Designing a nanobody against a Parabacteroides DUF4248 domain-containing protein

Target sequence: MKPTTYSMKELSAMYFPHSSIRSAGVQLKRWFVYNKPLMQALTDAGYYNGQKILTPKQVTLVFDYLGEP

Starting nanobody, numbered sequentially along the chain: QVQLQESGGGLVQAGGSLRLSCTASGRTDIIVSVGWFRQAPGKDREFVAAIRFVRGRTDNAGSVKGRFTISRDNAKNTVYLQMNSLKPEDTAVYYCAAGFTALTRKEEDYEYWGQGTQVTVSS

Predicted starting complex, target first:
């Protein structure tokens, strides 16, 4: 297991490589909102609206729920 | 907000093939993955296969591995389950389900469900 940080911009581009940076970010945040268990787990791990860089724990949660990009 | 419609079920001889379709409508942009489940008479509903939309990764239950292939056509908002080498024990109602979590086998992780399509495999 490798702890890794990623920015929201980096994750969005990894998930949506054919979208603009802005569109990819909107889509990733939409996936967060609709996945209530993920959003709760992220929030419990300190995630807040507007956060730009995710901690390794938060990145692991994203990959666990949405799959590796 | 998302509606799912299965089709392609029917009666087939053992050893035969069928392709099931699951067409999504409504707010399809929120879907992360689609799965197929089945329920045989007198049994609990069980996981069959799932596909996630990012990079098209798939997960198949051991009992159908090598025989069933899940795929999707983004242009048609449709997920397919190609079922080959069918056996009488594959007889069940097949349900498609859509959810927000990638590649999960848990029914509770799927938010939207179709009505089901009957597949009957005769000896």
């Amino acid at each position: 297991m490798k702890p890794t940080t990623y920015s929201m911009k980096e994750l969005s581009a990894m998930y949506f490589p054919h979208s603009s940076i802005r569109s990819a970010g909107v889509q990733l945040k939409r996936w967060f909102v609709y996945n209530k268990p993920l959003m709760q787990a992220l929030t419990d791990a300190g995630y807040y609206n507007g956060q730009k860089i995710l901690t390794p724990k938060q990145v692991t949660l994203v990959f666990d729920y949405l799959g590796e990009p | 907000q998302v509606q799912l419609q299965e089709s392609g079920g029917g009666l087939v001889q053992a050893g035969g093939s069928l392709r099931l379709s699951c067409t999504a409508s409504g707010r399809t942009d929120i879907i992360v993955s689609v799965g197929w489940f089945r329920q045989a008479p007198g049994k609990d509903r069980e996981f069959v296969a799932a596909i996630r939309f990012v990079r098209g990764r798939t997960d198949n239950a051991g009992s159908v591995k090598g025989r069933f292939t899940i795929s999707r056509d983004n242009a048609k908002n449709t997920v397919y389950l190609q079922m080959n080498s069918l056996k009488p024990e594959d007889t069940a109602v097949y349900y498609c389900a859509a959810g927000f979590t990638a590649l999960t086998r848990k029914e509770e992780d799927y938010e939207y469900w179709g009505q089901g399509t009957q597949v009957t495999v005769s000896s």

None of these binders has been made or tested; all structures and binding effects are computed predictions.

1. A102, in the binder's CDR3, rests against target L66 and forms a backbone-to-backbone hydrogen bond with target Y65. How does A102S affect complex formation? Result: It is predicted to leave it about the same. Serine keeps both contacts, and its added hydroxyl finds no partner. The template, meaning the best design so far, remains the starting nanobody, since only improvements are carried forward.

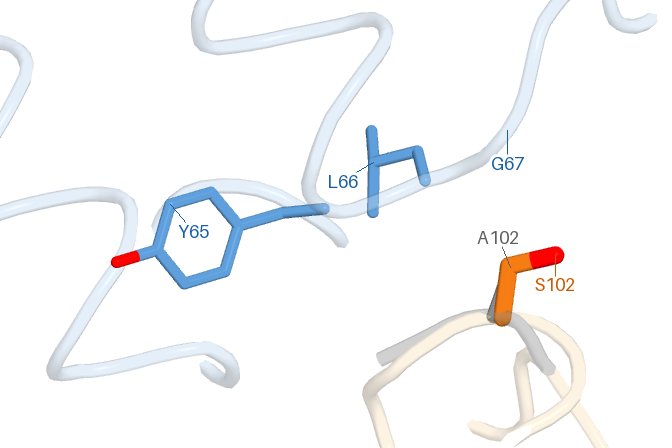
A102S beside target Y65, L66 and G67, with the old side chain gray, the new one orange and target residues blue. These views use one predicted model apiece and draw its polar contacts as dashes; only those that persist from model to model count as bonds in the text.

2. A102I puts a branched hydrocarbon in place of the same alanine, next to target Y65 and L66. Relative to the template, would it be expected to raise or lower binding? Result: Lower it, most likely. The variant cannot be placed on the target with confidence. A backbone hydrogen bond holds the two chains close together, which probably leaves too little room for isoleucine.

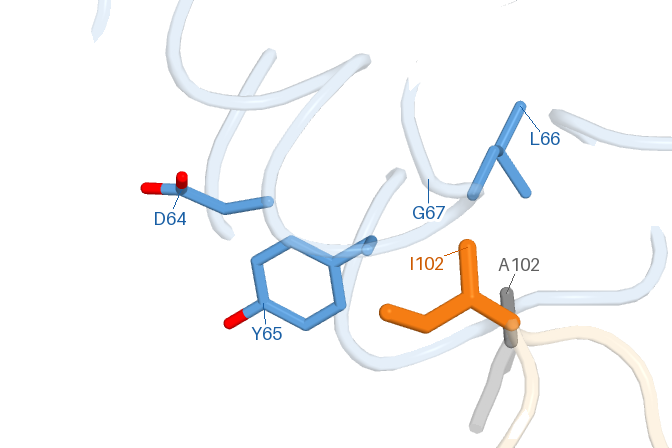
A102I with target D64, Y65, L66 and G67.

3. Binder I30, in CDR1, lies against R30 and Y34 on a target helix. Does the I30Y variant show enhanced affinity over the template? Result: No, predicted affinity is diminished, and no reliable bound arrangement emerges. Tyrosine can pair well with arginine or another aromatic ring, but its long, flat side chain may not fit where the compact isoleucine sits.

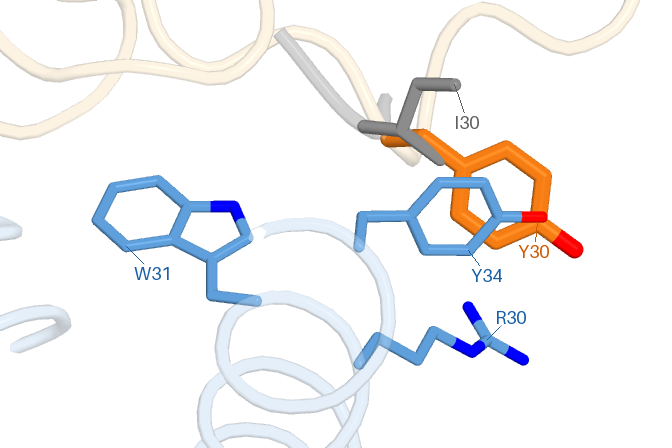
I30Y with target R30, W31 and Y34.

4. I30L replaces that isoleucine, the neighbor of target R30 and Y34, with its isomer. What happens to complex formation? Result: It is predicted to be disfavored, and the binding mode again becomes uncertain. Leucine has the same size and greasiness but branches one carbon farther from the backbone. Together with the tyrosine variant, this suggests that the position depends on shape as well as hydrophobicity.

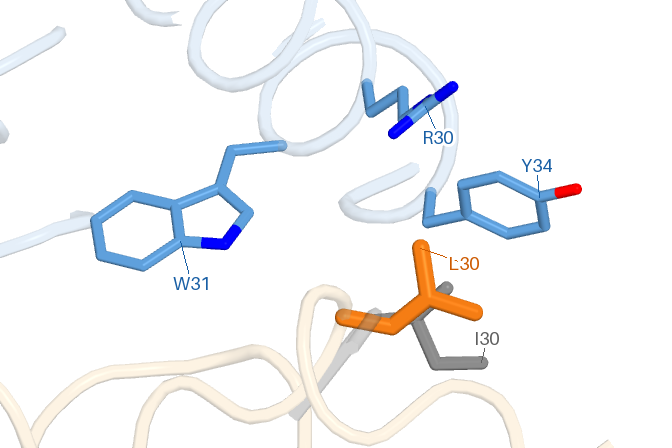
I30L with target R30, W31 and Y34.

5. In CDR3, binder F100 nestles against target Y34 and N35, and its backbone hydrogen-bonds to N35. Would F100T be expected to raise or lower binding? Result: Lower it, most likely. The model finds no convincing complex. Threonine could in principle keep the backbone bond, so the likelier loss is the broad ring surface that covers those two target residues.

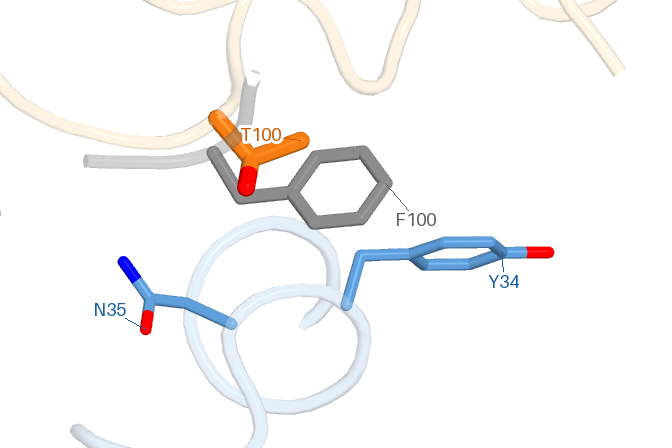
F100T with target Y34 and N35.

6. Next along CDR3, T101 hydrogen-bonds to target N35 and touches target Y65. Does T101W enhance affinity over the template? Result: No, predicted affinity is comparable, and the template stays. Tryptophan gives up the N35 bond but lies against target P37 and Y65, while binder D29 gains contact with target R30. The new packing plausibly offsets the lost polar interaction.

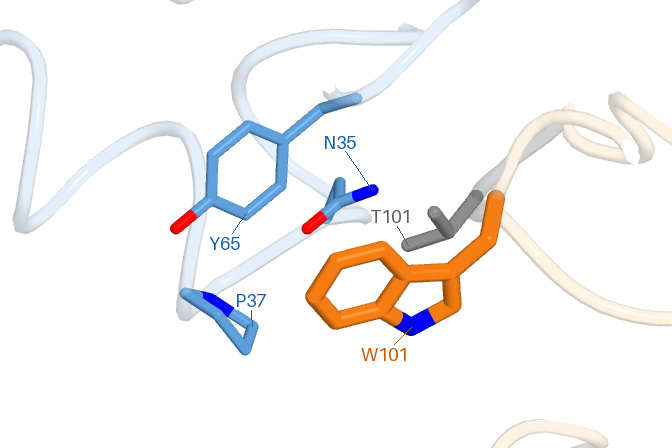
T101W with target N35, P37 and Y65.

7. F100Q swaps the binder ring that meets target Y34 and N35 for a flexible amide. How does complex formation respond? Result: It is predicted to be disfavored, with no dependable placement of the nanobody. Glutamine reaches farther than threonine and could hydrogen-bond to an asparagine, but neither feature seems to substitute for a flat, nonpolar face.

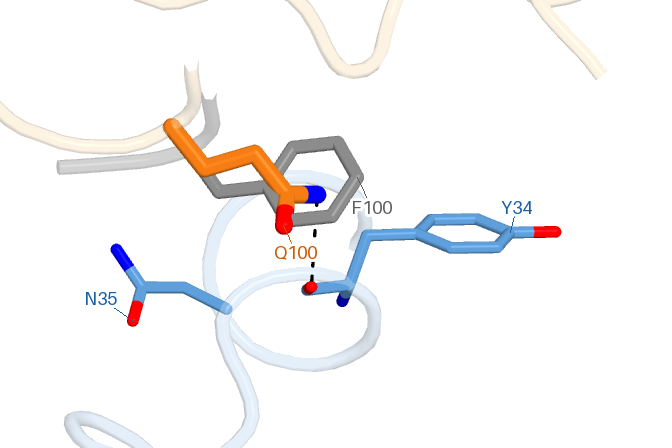
F100Q with target Y34 and N35.

8. R55, in the binder's CDR2, leans on target P69 and hydrogen-bonds to its backbone. Would R55E be expected to strengthen or weaken binding? Result: Weaken it, most likely. The variant's position on the target is unresolved. P69 ends the target chain as modelled and follows the acidic E68, so this patch probably suits a long, positive hydrogen-bond donor better than another negative charge.

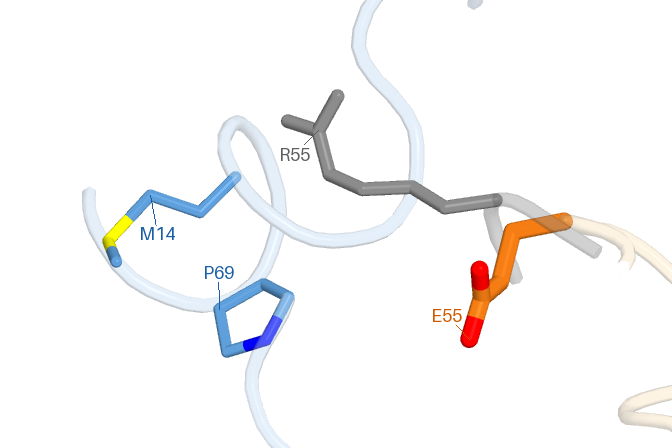
R55E overlaid on the template's pose, with target M14 and P69.

9. Also in CDR2, F53 makes no consistent contact with the target. Does the F53V variant show enhanced affinity? Result: Yes, predicted affinity is enhanced, and this variant becomes the template. Valine just grazes target W31, which is too little to explain the gain. Removing the bulky ring may help the loop settle against the target.

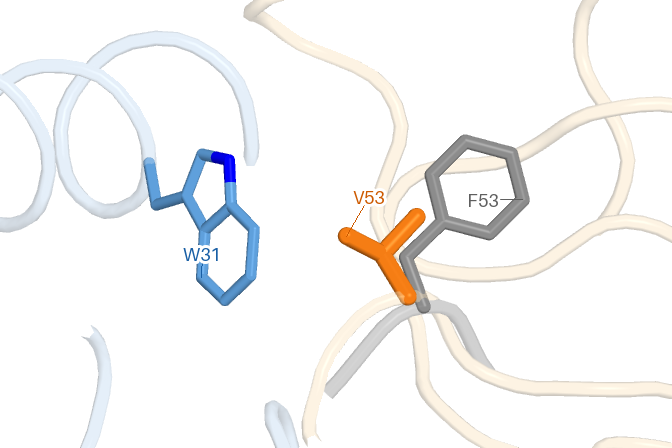
F53V with target W31.

10. In the new template, binder A102 still has its backbone bond to target Y65 and its contact with L66. What does A102S do to complex formation in this background? Result: Complex formation is predicted to be disfavored. Serine keeps both interactions and adds a hydrogen bond to the L66 backbone, but binder V32 loses touch with L66. An extra hydrogen bond need not be a net gain, perhaps because the hydroxyl must shed water to make it.

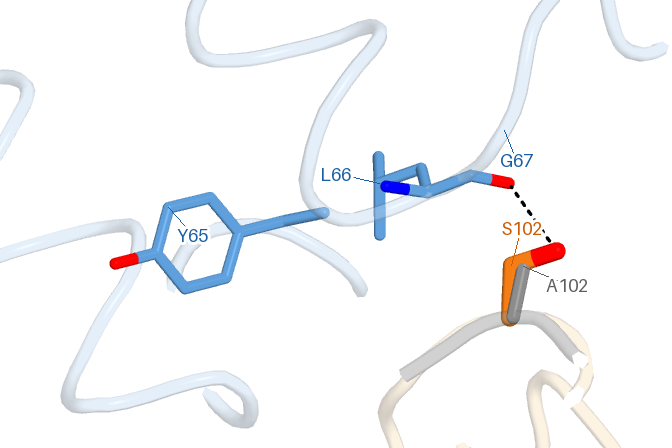
A102S in the F53V background, with target Y65, L66 and G67.

11. Binder T101 hydrogen-bonds to target N35 in this template, and T101Q offers a longer polar side chain. Would it be expected to raise or lower binding? Result: Lower it, most likely. Glutamine only brushes target N35, P37 and Y65. Like tryptophan it loses the hydrogen bond, but it apparently supplies too little packing in return.

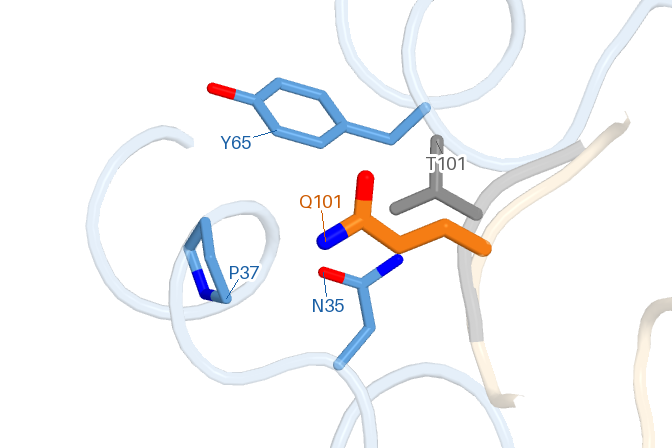
T101Q with target N35, P37 and Y65.

12. A102M brings a long, unbranched side chain to the spot where the binder's alanine meets target Y65 and L66. Does it enhance affinity? Result: No, predicted affinity is greatly diminished, and no trustworthy complex is found. Methionine is more pliable than isoleucine, yet neither is accommodated, which points to a shortage of space.

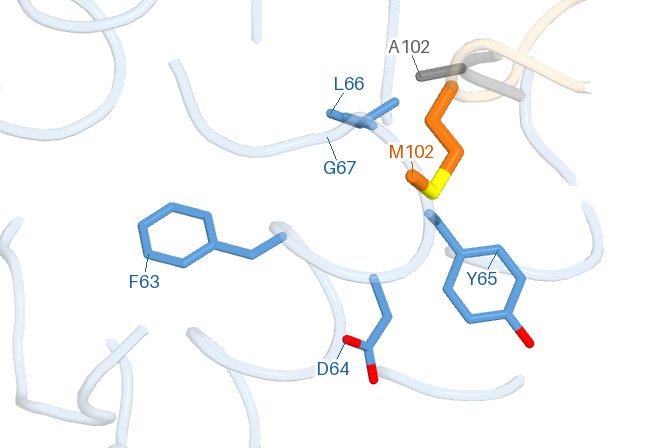
A102M with target F63, D64, Y65, L66 and G67.

13. Binder R27, in CDR1, hydrogen-bonds to target Y34 and sits close to target R30, another positive charge. How does R27Q affect complex formation? Result: It is predicted to be strongly favored, and R27Q joins F53V in the template. The glutamine makes only a faint contact with Y34. Relief of the repulsion between the arginines is the likely benefit, and it appears to far outweigh the lost hydrogen bond.

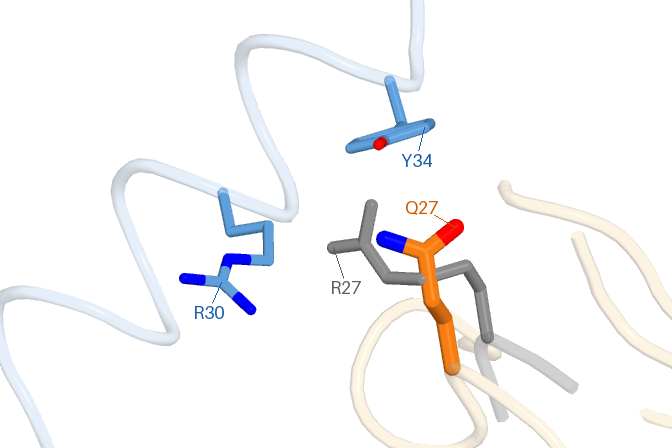
R27Q with target R30 and Y34.

14. With R27Q in place, binder A102 keeps its contacts with target Y65 and L66. Relative to this template, would A102S be expected to raise or lower binding? Result: Lower it, most likely. Serine preserves the alanine's contacts without adding any, and binder V32 again parts from L66. Across three backgrounds serine is neutral at best, suggesting that a hydroxyl has little to offer beside this leucine.

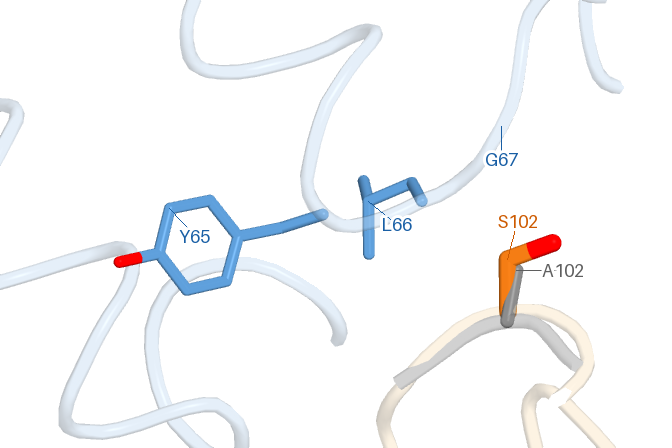
A102S in the F53V and R27Q background, with target Y65, L66 and G67.

15. In CDR2, binder R52 now hydrogen-bonds to the backbone of target L66, G67 and E68, and lies against G67. Does R52S enhance affinity over the template? Result: Yes, predicted affinity is enhanced, and the mutation is carried forward. Serine itself makes no lasting target contact, and binder V32 loses L66. However, binder V53 now settles against target W31, and binder R57 bonds to the E68 backbone. Shortening residue 52 seems to let its neighbors engage more favorably.

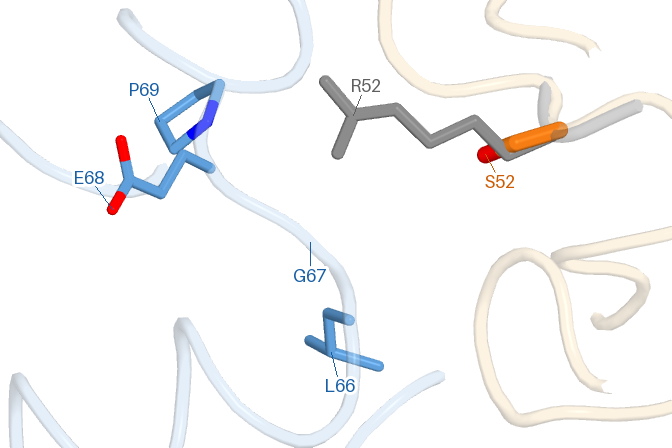
R52S with target L66, G67, E68 and P69.

16. R57G removes the CDR2 side chain of the residue that now hydrogen-bonds to the backbone of target E68. What is the effect on complex formation? Result: It is predicted to be strongly disfavored. Glycine does not hold on to the target, and the return of binder V32 to target L66 does not compensate. With R52 gone, R57 probably anchors this stretch of target backbone, though glycine may also loosen the binder's own structure.

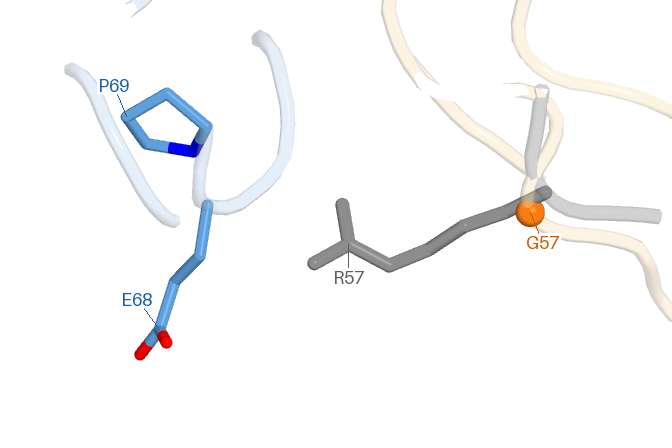
R57G with target E68 and P69.

17. F100W enlarges the binder's aromatic side chain against target Y34 and N35, where its backbone also bonds to N35. Would it be expected to raise or lower binding? Result: Lower it sharply, most likely. The model cannot settle on a bound geometry. Aromatic character alone is evidently not enough, and the larger indole may overfill a site that phenylalanine fits.

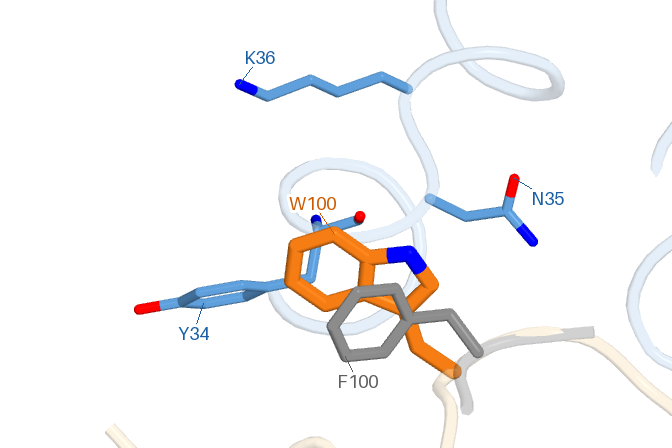
F100W overlaid on the template's pose, with target Y34, N35 and K36.

18. In the current template, binder R55 rests against target P69 without its earlier hydrogen bond. Does the R55S variant show enhanced affinity? Result: No, predicted affinity is greatly diminished, and the docking becomes unreliable. Serine introduces no negative charge, so repulsion cannot be the whole story at this position. Arginine's reach, its positive charge or both probably matter.

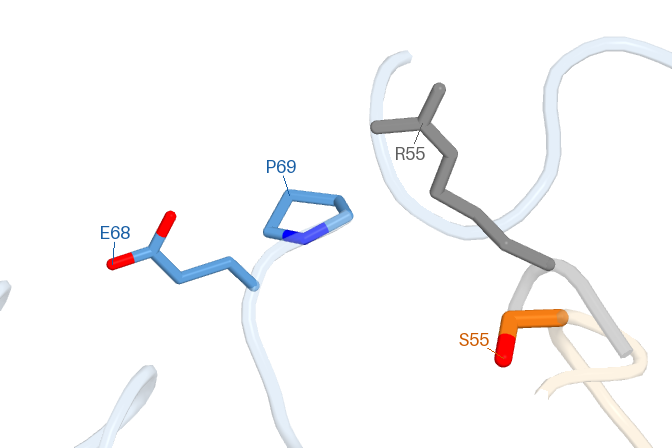
R55S overlaid on the template's pose, with target E68 and P69.

19. F100S puts a small hydroxyl side chain where the binder's phenyl ring covers target Y34 and N35. How does complex formation fare? Result: It is predicted to be strongly disfavored, with no credible bound structure. As with threonine and glutamine, a polar replacement probably leaves this surface poorly covered. Given the tryptophan result too, the site seems to select for both size and nonpolar character.

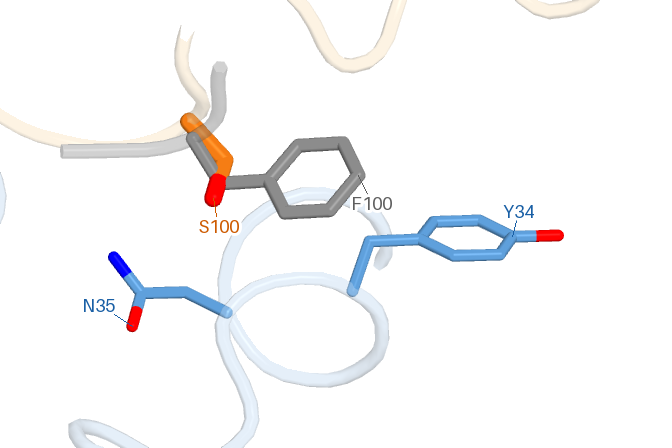
F100S with target Y34 and N35.

The best design overall carries R27Q, R52S and F53V. It has a confidently modelled interface and is predicted to bind far better than the starting nanobody.

Final sequence: QVQLQESGGGLVQAGGSLRLSCTASGQTDIIVSVGWFRQAPGKDREFVAAISVVRGRTDNAGSVKGRFTISRDNAKNTVYLQMNSLKPEDTAVYYCAAGFTALTRKEEDYEYWGQGTQVTVSS

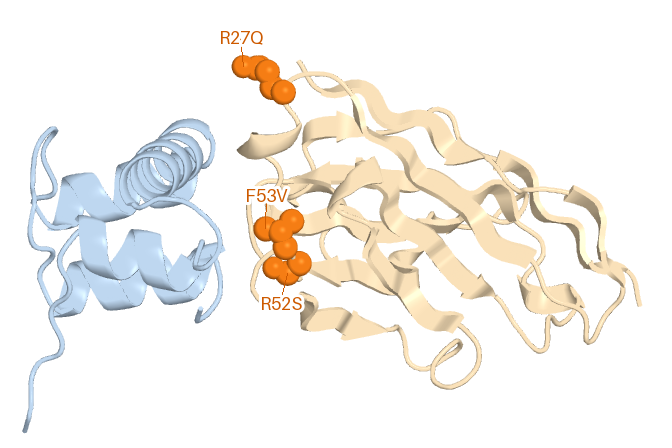
The final complex, with the target pale blue, the binder pale orange and the side chains that differ from the start as orange spheres.

So what does this target want? Along the helix bearing target R30, W31 and Y34, the predictions favor closely fitted nonpolar side chains. Binder I30 and F100 meet Y34, and every replacement tried for either fares worse. Binder V32, V53 and V54 gather around W31, with V54 also reaching target Y15. Binder D29 forms a salt bridge with target R30 and backbone hydrogen bonds with target Q27 and W31, although D29, V32 and V54 were never varied. Near that target arginine, a neutral glutamine at binder position 27 is much preferred to a positive charge.

In CDR3, the predictions favor alanine at 102, small enough to sit against target L66 while its backbone bonds to Y65. Position 101 accepts either threonine, bonding to target N35, or, in the starting background, tryptophan, spreading over target P37 and Y65. At the end of the target chain, binder R55 and R57 are favored against P69 and E68, alongside the smaller serine and valine at 52 and 53.

The changes to avoid, by these predictions, are bulk or a hydroxyl at binder position 102, polar or oversized side chains at 100, a different shape at 30, glutamine at 101, and loss of the arginine at 55 or 57.